The target was the damage-inducible protein CinA from a Myxococcales bacterium, possibly just one domain of it. The site lay where a helix bearing both hydrophobic and acidic side chains met two loops and a short stretch of strand.

Target sequence: MGSVSDLALNLVRALAQRSATVTFAESCTGGLMAATLTEVAGASSVFRGSYVLYSDDEKTRVLGVGSDLIKQHGAVSEACVLALLEGLAEAHGPCYAAAVSGIAGPGGARVGKPVGTVWIAVASPRARFSRRFQFEGDRSAVRRQAVEVGFRGLTKLVHEKESPW

Starting design, a 66-residue minibinder: SVEEVKRELRRELEELKREFRGLEEDEEFQYYVFRLNFLIEDFGDPSNVEKILEKIRRVREKLRRR

Modelled complex:
């Protein structure tokens, strides 16, 4: 996991350089984004917190994702991760953010959403982007790849202010 | 129509911006305007239009209390 640790360090440094902060909304990653980021010494200066919203009801209760949205699009969807970002914005104000929702497996596949399907959205105070990813490997590998892509996407957004994907 | 309702939402946002002209340089105001504009332009589902209207009203109320 040396590469994910390097990505966490890069993100912390990029945010610190801008005196910026970050929050996460995690589902399939189960808190791994927060755990990985907080291994970096000095993460407390940039990290505001993470929400592990594993069930659909918790996404609604905590961050206000509409229950109709989840019924219509599913929790693993662009609509859901963008709604999670909006919930983070309401809770924390202007900061960088990431929202992750996906199917880490071995079960949970849906029509058009095989195991390994993960929607990831990232935001700055001025922009929001989302993308669907298809990750290979077992449950642990899917979760790790989601964290890596999330950190890489956030870091690029901090530096370049344009779509990281 | 969906487009007519989106035009109404845009008009509501512009009216909010006119009400608070003195806040154009305020970062919190800029952030609220960004969030509302994103919701308006990203929505394609007419059933969610009322949720955006409610959020505009909430933002207006928050700004009036400042």

All structures here were computed, and every effect on binding was judged from a modelled interface rather than measured.

At the start, the binder's second helix made most of the contacts, through Tyr31, Phe34, Arg35, Phe38 and Leu39. From its third helix, Lys55 and Lys62 formed salt bridges with the target's Glu86 and Glu90, respectively. Each trial mutated the template, meaning the best design so far.

## Trial 1: Tyr31→Ser and Asp45→Val

Relative to the template, Tyr31→Ser with Asp45→Val was predicted to bind worse. The binder's Tyr31 had rested against the target's Ala89, Gly93, Pro94 and Pro125 and hydrogen-bonded to the Gly93 backbone. Asp45, in a binder loop, had only grazed the target's Gln72. The variant could not be placed reliably on the target. Serine is probably too small to cover the ring's patch, though the two mutations could not be judged separately.

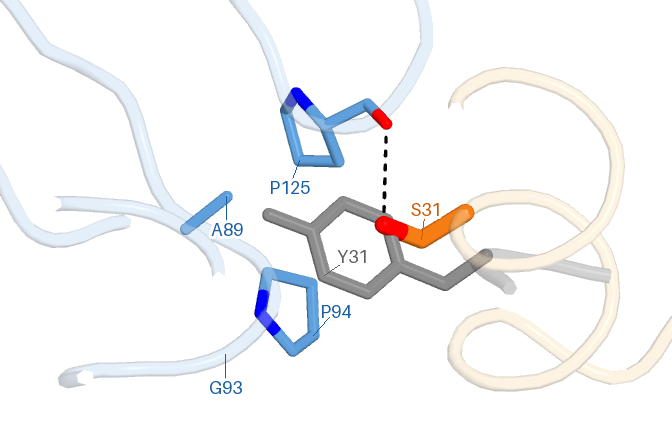
Tyr31→Ser beside the target's Ala89, Gly93, Pro94 and Pro125, with the old side chain gray, the new one orange and target residues blue. These views use one predicted model apiece and draw its polar contacts as dashes; a bond that most other predictions lack is treated as absent in the text.

## Trial 2: Arg35→His

With Arg35→His applied, predicted binding was greatly reduced. Arg35 had formed salt bridges with the target's Glu86 and Glu90 and leaned on Ala89, despite the like charge of Arg128 nearby. Histidine is shorter and mostly neutral, so it presumably could not hold both carboxylates. No dependable binding mode emerged.

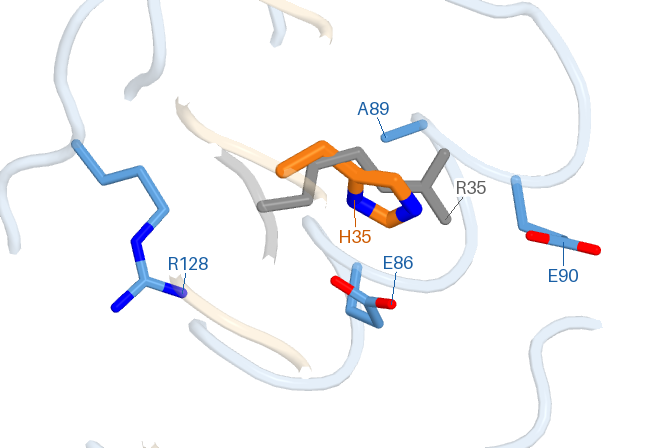
Arg35→His with the target's Glu86, Ala89, Glu90 and Arg128.

## Trial 3: Leu39→Gln

The Leu39→Gln variant showed a large loss of predicted affinity. Leu39, on the second helix, had lain against the target's Glu86, and with glutamine the binder's position became uncertain. Even a glutamate has a nonpolar stem, which leucine may have covered better than a polar amide could.

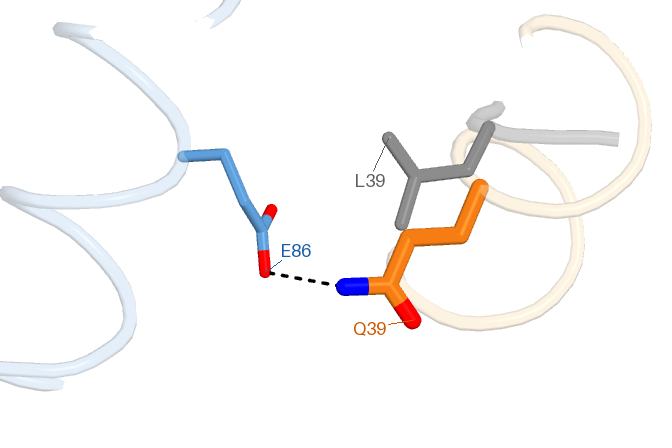
Leu39→Gln with the target's Glu86.

## Trial 4: Gln30→Asp

Under Gln30→Asp, the computed affinity moved upward. Neither side chain at this second-helix position held a steady contact with the target, so direct contacts did not explain the gain. The new negative charge may have been attracted to the target's nearby Arg126. This variant became the template.

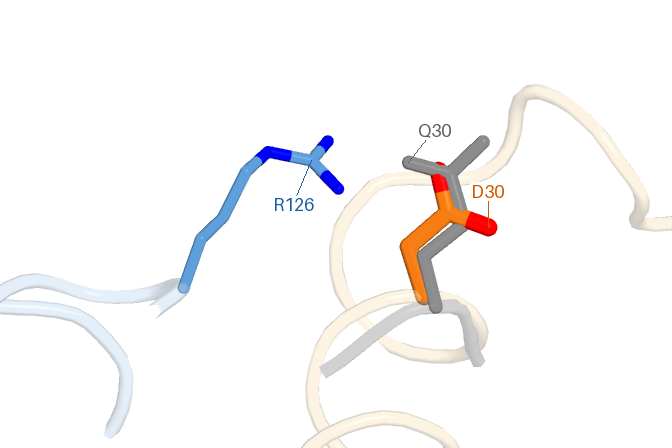
Gln30→Asp with the target's Arg126.

## Trial 5: Glu27→Asp

Glu27→Asp was predicted to leave the binder far looser than the template. Glu27 had no lasting target contact, yet shortening it by one carbon left the complex poorly defined. The contacts offered no explanation, although aspartate's lower helix propensity might have unsettled the second helix here.

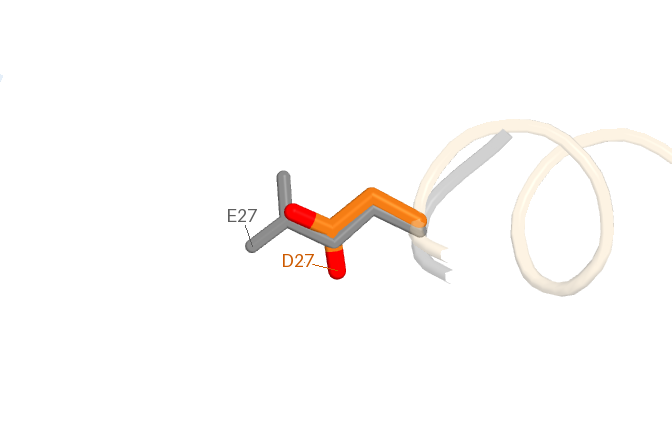
Glu27→Asp laid onto the earlier design's pose, with no target residue close enough to draw.

## Trial 6: Lys55→Ile

Compared with the template, Lys55→Ile was expected to bind about the same. Lys55 had both lain against the target's Glu86 and paired with its charge, whereas isoleucine only brushed it. Meanwhile, the binder's Lys51 gained a hydrogen bond to the backbone of the target's Gly64, perhaps offsetting the lost salt bridge. The template kept Lys55.

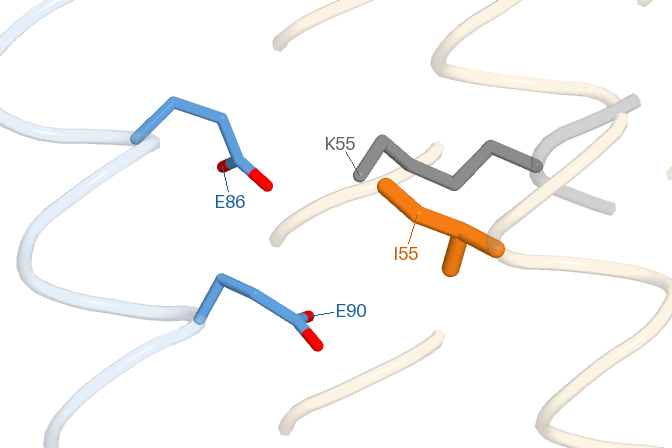
Lys55→Ile with the target's Glu86 and Glu90.

## Trial 7: Phe38→Ala

With Phe38→Ala in place, modelled binding was sharply weakened. Phe38 had packed against the target's Leu82 and Arg128, spanning its helix and strand. Alanine's methyl group probably left that space unfilled, and the variant had no well-defined placement.

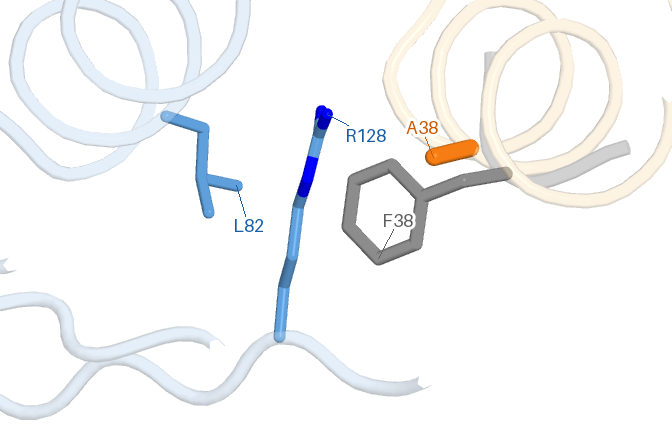
Phe38→Ala with the target's Leu82 and Arg128.

## Trial 8: Phe34→Gly

Phe34→Gly brought a large drop in predicted affinity. The ring had lain along the target's Pro125, Arg126, Ala127 and Arg128, where loop turns into strand. Glycine removes the side chain and also makes a helix more flexible. Either effect could explain why no reliable complex was found.

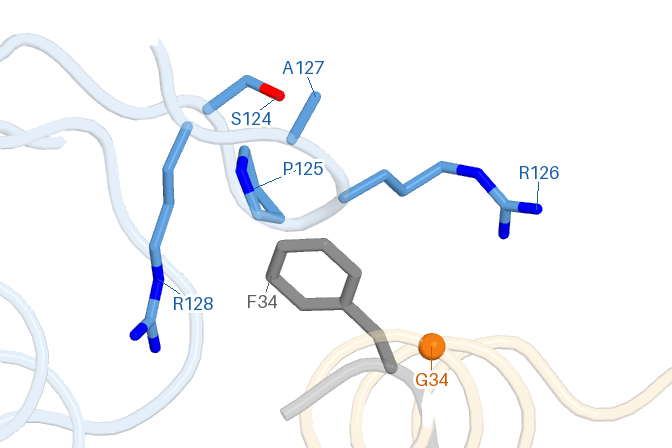
Phe34→Gly with the target's Ser124 through Arg128.

## Trial 9: Lys51→Arg

Under Lys51→Arg, the computed affinity hardly moved. The template's Lys51, on the third helix, had no steady partner, while arginine reached the target's Asp68 and formed a salt bridge. Such a pair at the edge of an interface may gain little over contact with water. The mutation was not carried forward.

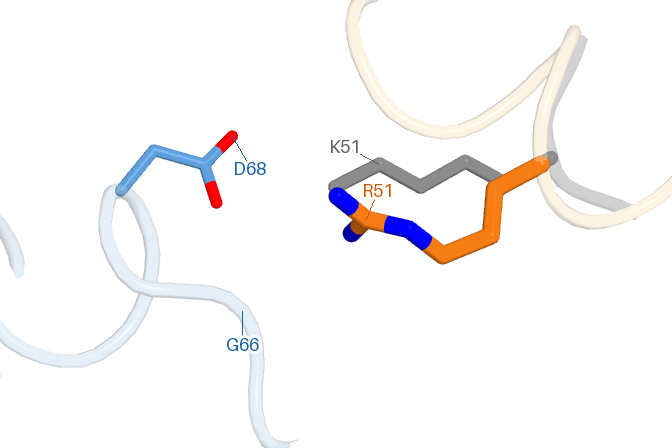
Lys51→Arg with the target's Gly66 and Asp68.

## Trial 10: Lys55→Arg

The Lys55→Arg variant was predicted to be much looser than the template. Arginine kept the charge that had paired with the target's Glu86, but the binder no longer settled convincingly on the site. Since uncharged isoleucine had been tolerated, the larger guanidinium group may have been the problem, perhaps crowding the binder's Arg35 at the same glutamate.

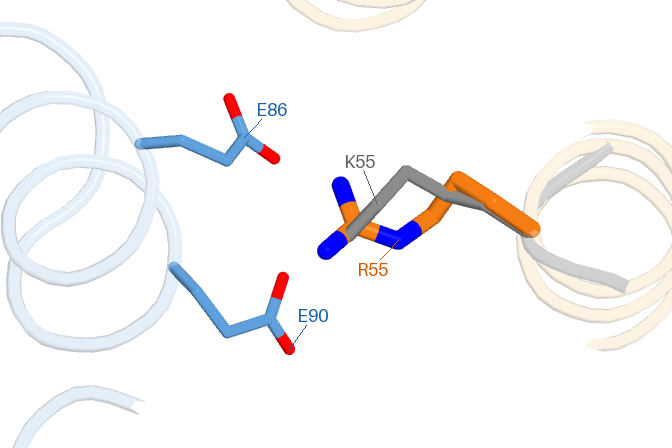
Lys55→Arg laid onto the earlier design's pose, with the target's Glu86 and Glu90.

## Trial 11: Phe34→Leu and Leu39→Pro

Against the template, Phe34→Leu with Leu39→Pro was expected to bind far worse. The original residues had touched the target's Pro125 through Arg128 and Glu86, respectively, and the variant's placement was unreliable. Leucine lacks a broad, flat face, and proline disrupts a helix's backbone hydrogen bonds. Either mutation could have been responsible.

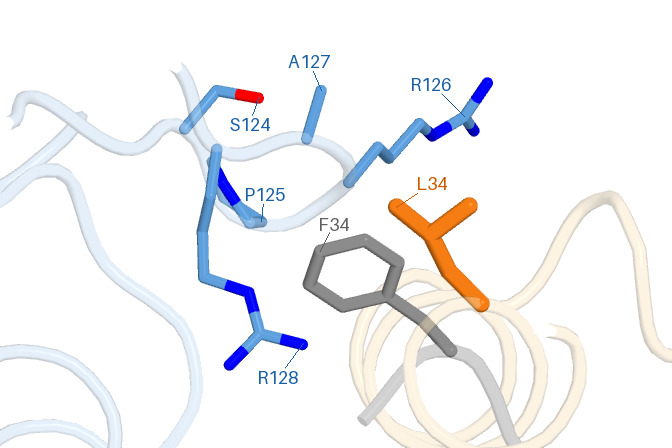
Phe34→Leu with the target's Ser124 through Arg128.

## Trial 12: Phe34→Asn

With Phe34→Asn applied, predicted binding fell steeply. No trustworthy arrangement replaced the ring's packing along the target's Pro125 through Arg128. Small, polar asparagine fared as glycine had, suggesting that this surface needed broad nonpolar cover.

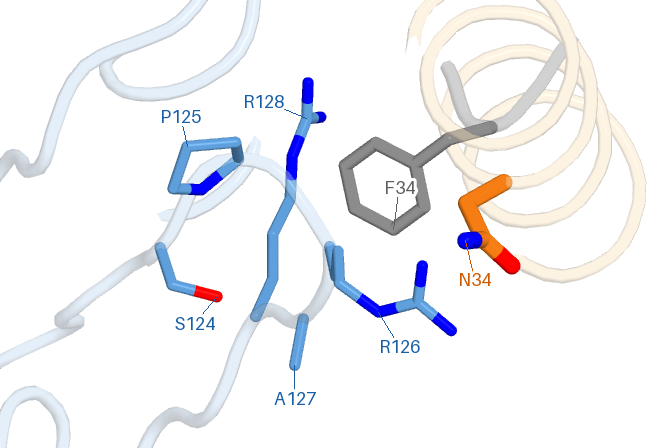
Phe34→Asn with the target's Ser124 through Arg128.

## Trial 13: Tyr31→Phe and Asp45→Asn

Tyr31→Phe with Asp45→Asn gave a gain in predicted affinity. Phenylalanine gave up the hydrogen bond to the target's Gly93 but kept the packing on Gly93, Pro94 and Pro125. It also reached Ala89, which tyrosine no longer did in this template. Asn45, like the aspartate, only skimmed the target's Gln72. The hydroxyl thus seemed dispensable, but the gain could have come from the ring's fit, the removed negative charge or both. Both mutations entered the template.

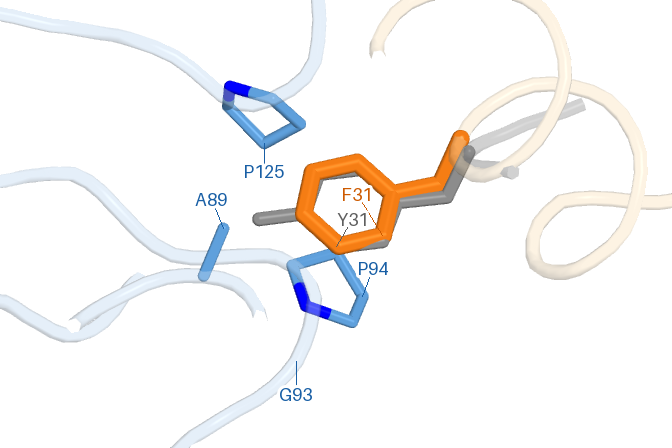
Tyr31→Phe with the target's Ala89, Gly93, Pro94 and Pro125.

## Trial 14: Phe31→Leu

Under Phe31→Leu, the computed affinity moved far downward. Phe31 had covered the target's Ala89, Gly93, Pro94 and Pro125, and with leucine the binding mode was uncertain. Hydrophobicity alone was apparently insufficient, perhaps because a flat ring lies better against prolines and exposed backbone than a branched chain does.

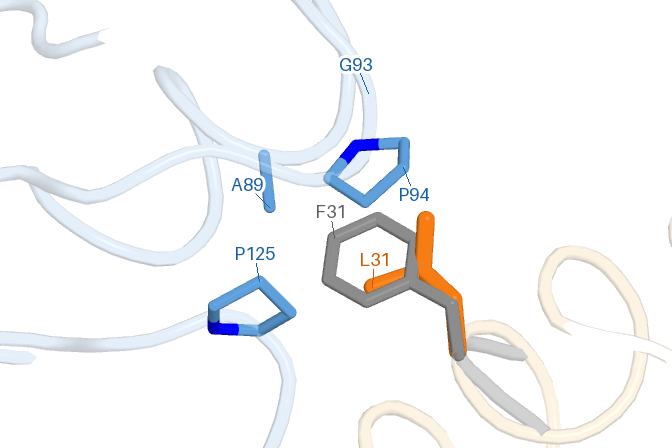
Phe31→Leu laid onto the earlier design's pose, with the target's Ala89, Gly93, Pro94 and Pro125.

## Trial 15: Phe34→Gly

Made on the updated template, Phe34→Gly was predicted to leave the binder far looser. Without the ring against the target's Pro125 through Arg128, the complex was again ill-defined. The mutations at binder positions 31 and 45 evidently could not compensate.

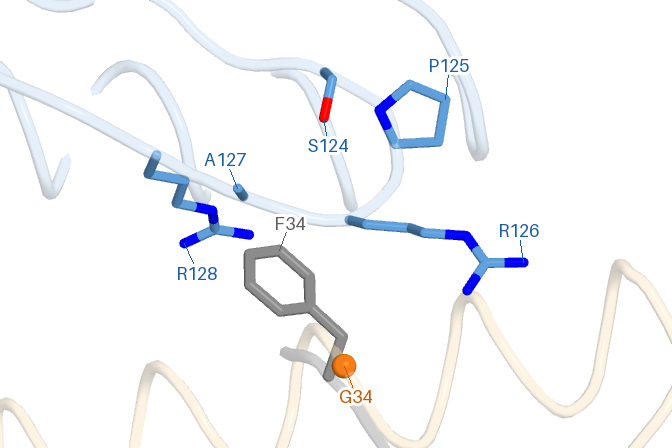
Phe34→Gly with the target's Ser124 through Arg128.

## Trial 16: Asp42→Gln

Relative to the template, Asp42→Gln was predicted to bind better. Asp42 had scarcely reached the target's Leu82, whereas the longer, neutral glutamine packed against it. The binder's neighbouring Phe43 also gained contacts with the target's Leu69, Ala79 and Leu82. Removing a charge beside this hydrophobic patch probably let that end of the second helix settle closer. The mutation was kept.

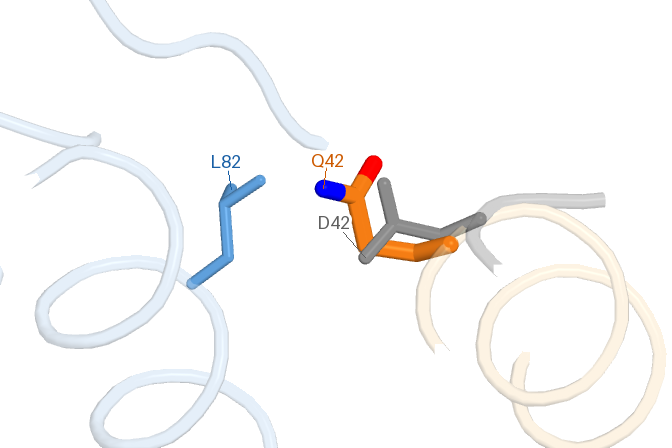
Asp42→Gln with the target's Leu82.

## The final design

The best design overall carried Gln30→Asp, Tyr31→Phe, Asp42→Gln and Asp45→Asn. It was predicted to bind far better than the starting design, with a confidently modelled interface. In that model, Asp30 formed a salt bridge with the target's Arg126, and Phe43 also touched the target's Ala83.

Final sequence: SVEEVKRELRRELEELKREFRGLEEDEEFDFYVFRLNFLIEQFGNPSNVEKILEKIRRVREKLRRR

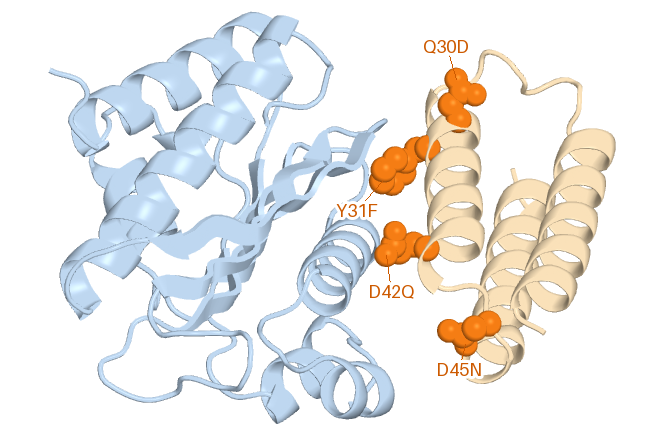
The whole final complex, with the target pale blue, the binder pale orange and side chains that differ from the start as orange spheres.

## What the target wanted

The predictions favored a binder helix carrying three aromatic rings: Phe31 on the target's Ala89 and proline-containing loops, Phe34 along Pro125 through Arg128, and Phe38 across Leu82 and Arg128. They also favored the binder's long, positive Arg35 between the target's Glu86 and Glu90, with nonpolar Leu39 against Glu86. At the edges, an acid at binder position 30 suited the target's Arg126, while neutral Gln42 and hydrophobic Phe43 suited the patch around Leu82.

The models argued against shrinking those rings, putting histidine at binder position 35 or making position 39 polar. They also disfavored two seemingly conservative mutations, Glu27→Asp and Lys55→Arg, and an extra salt bridge from position 51 brought no clear predicted benefit.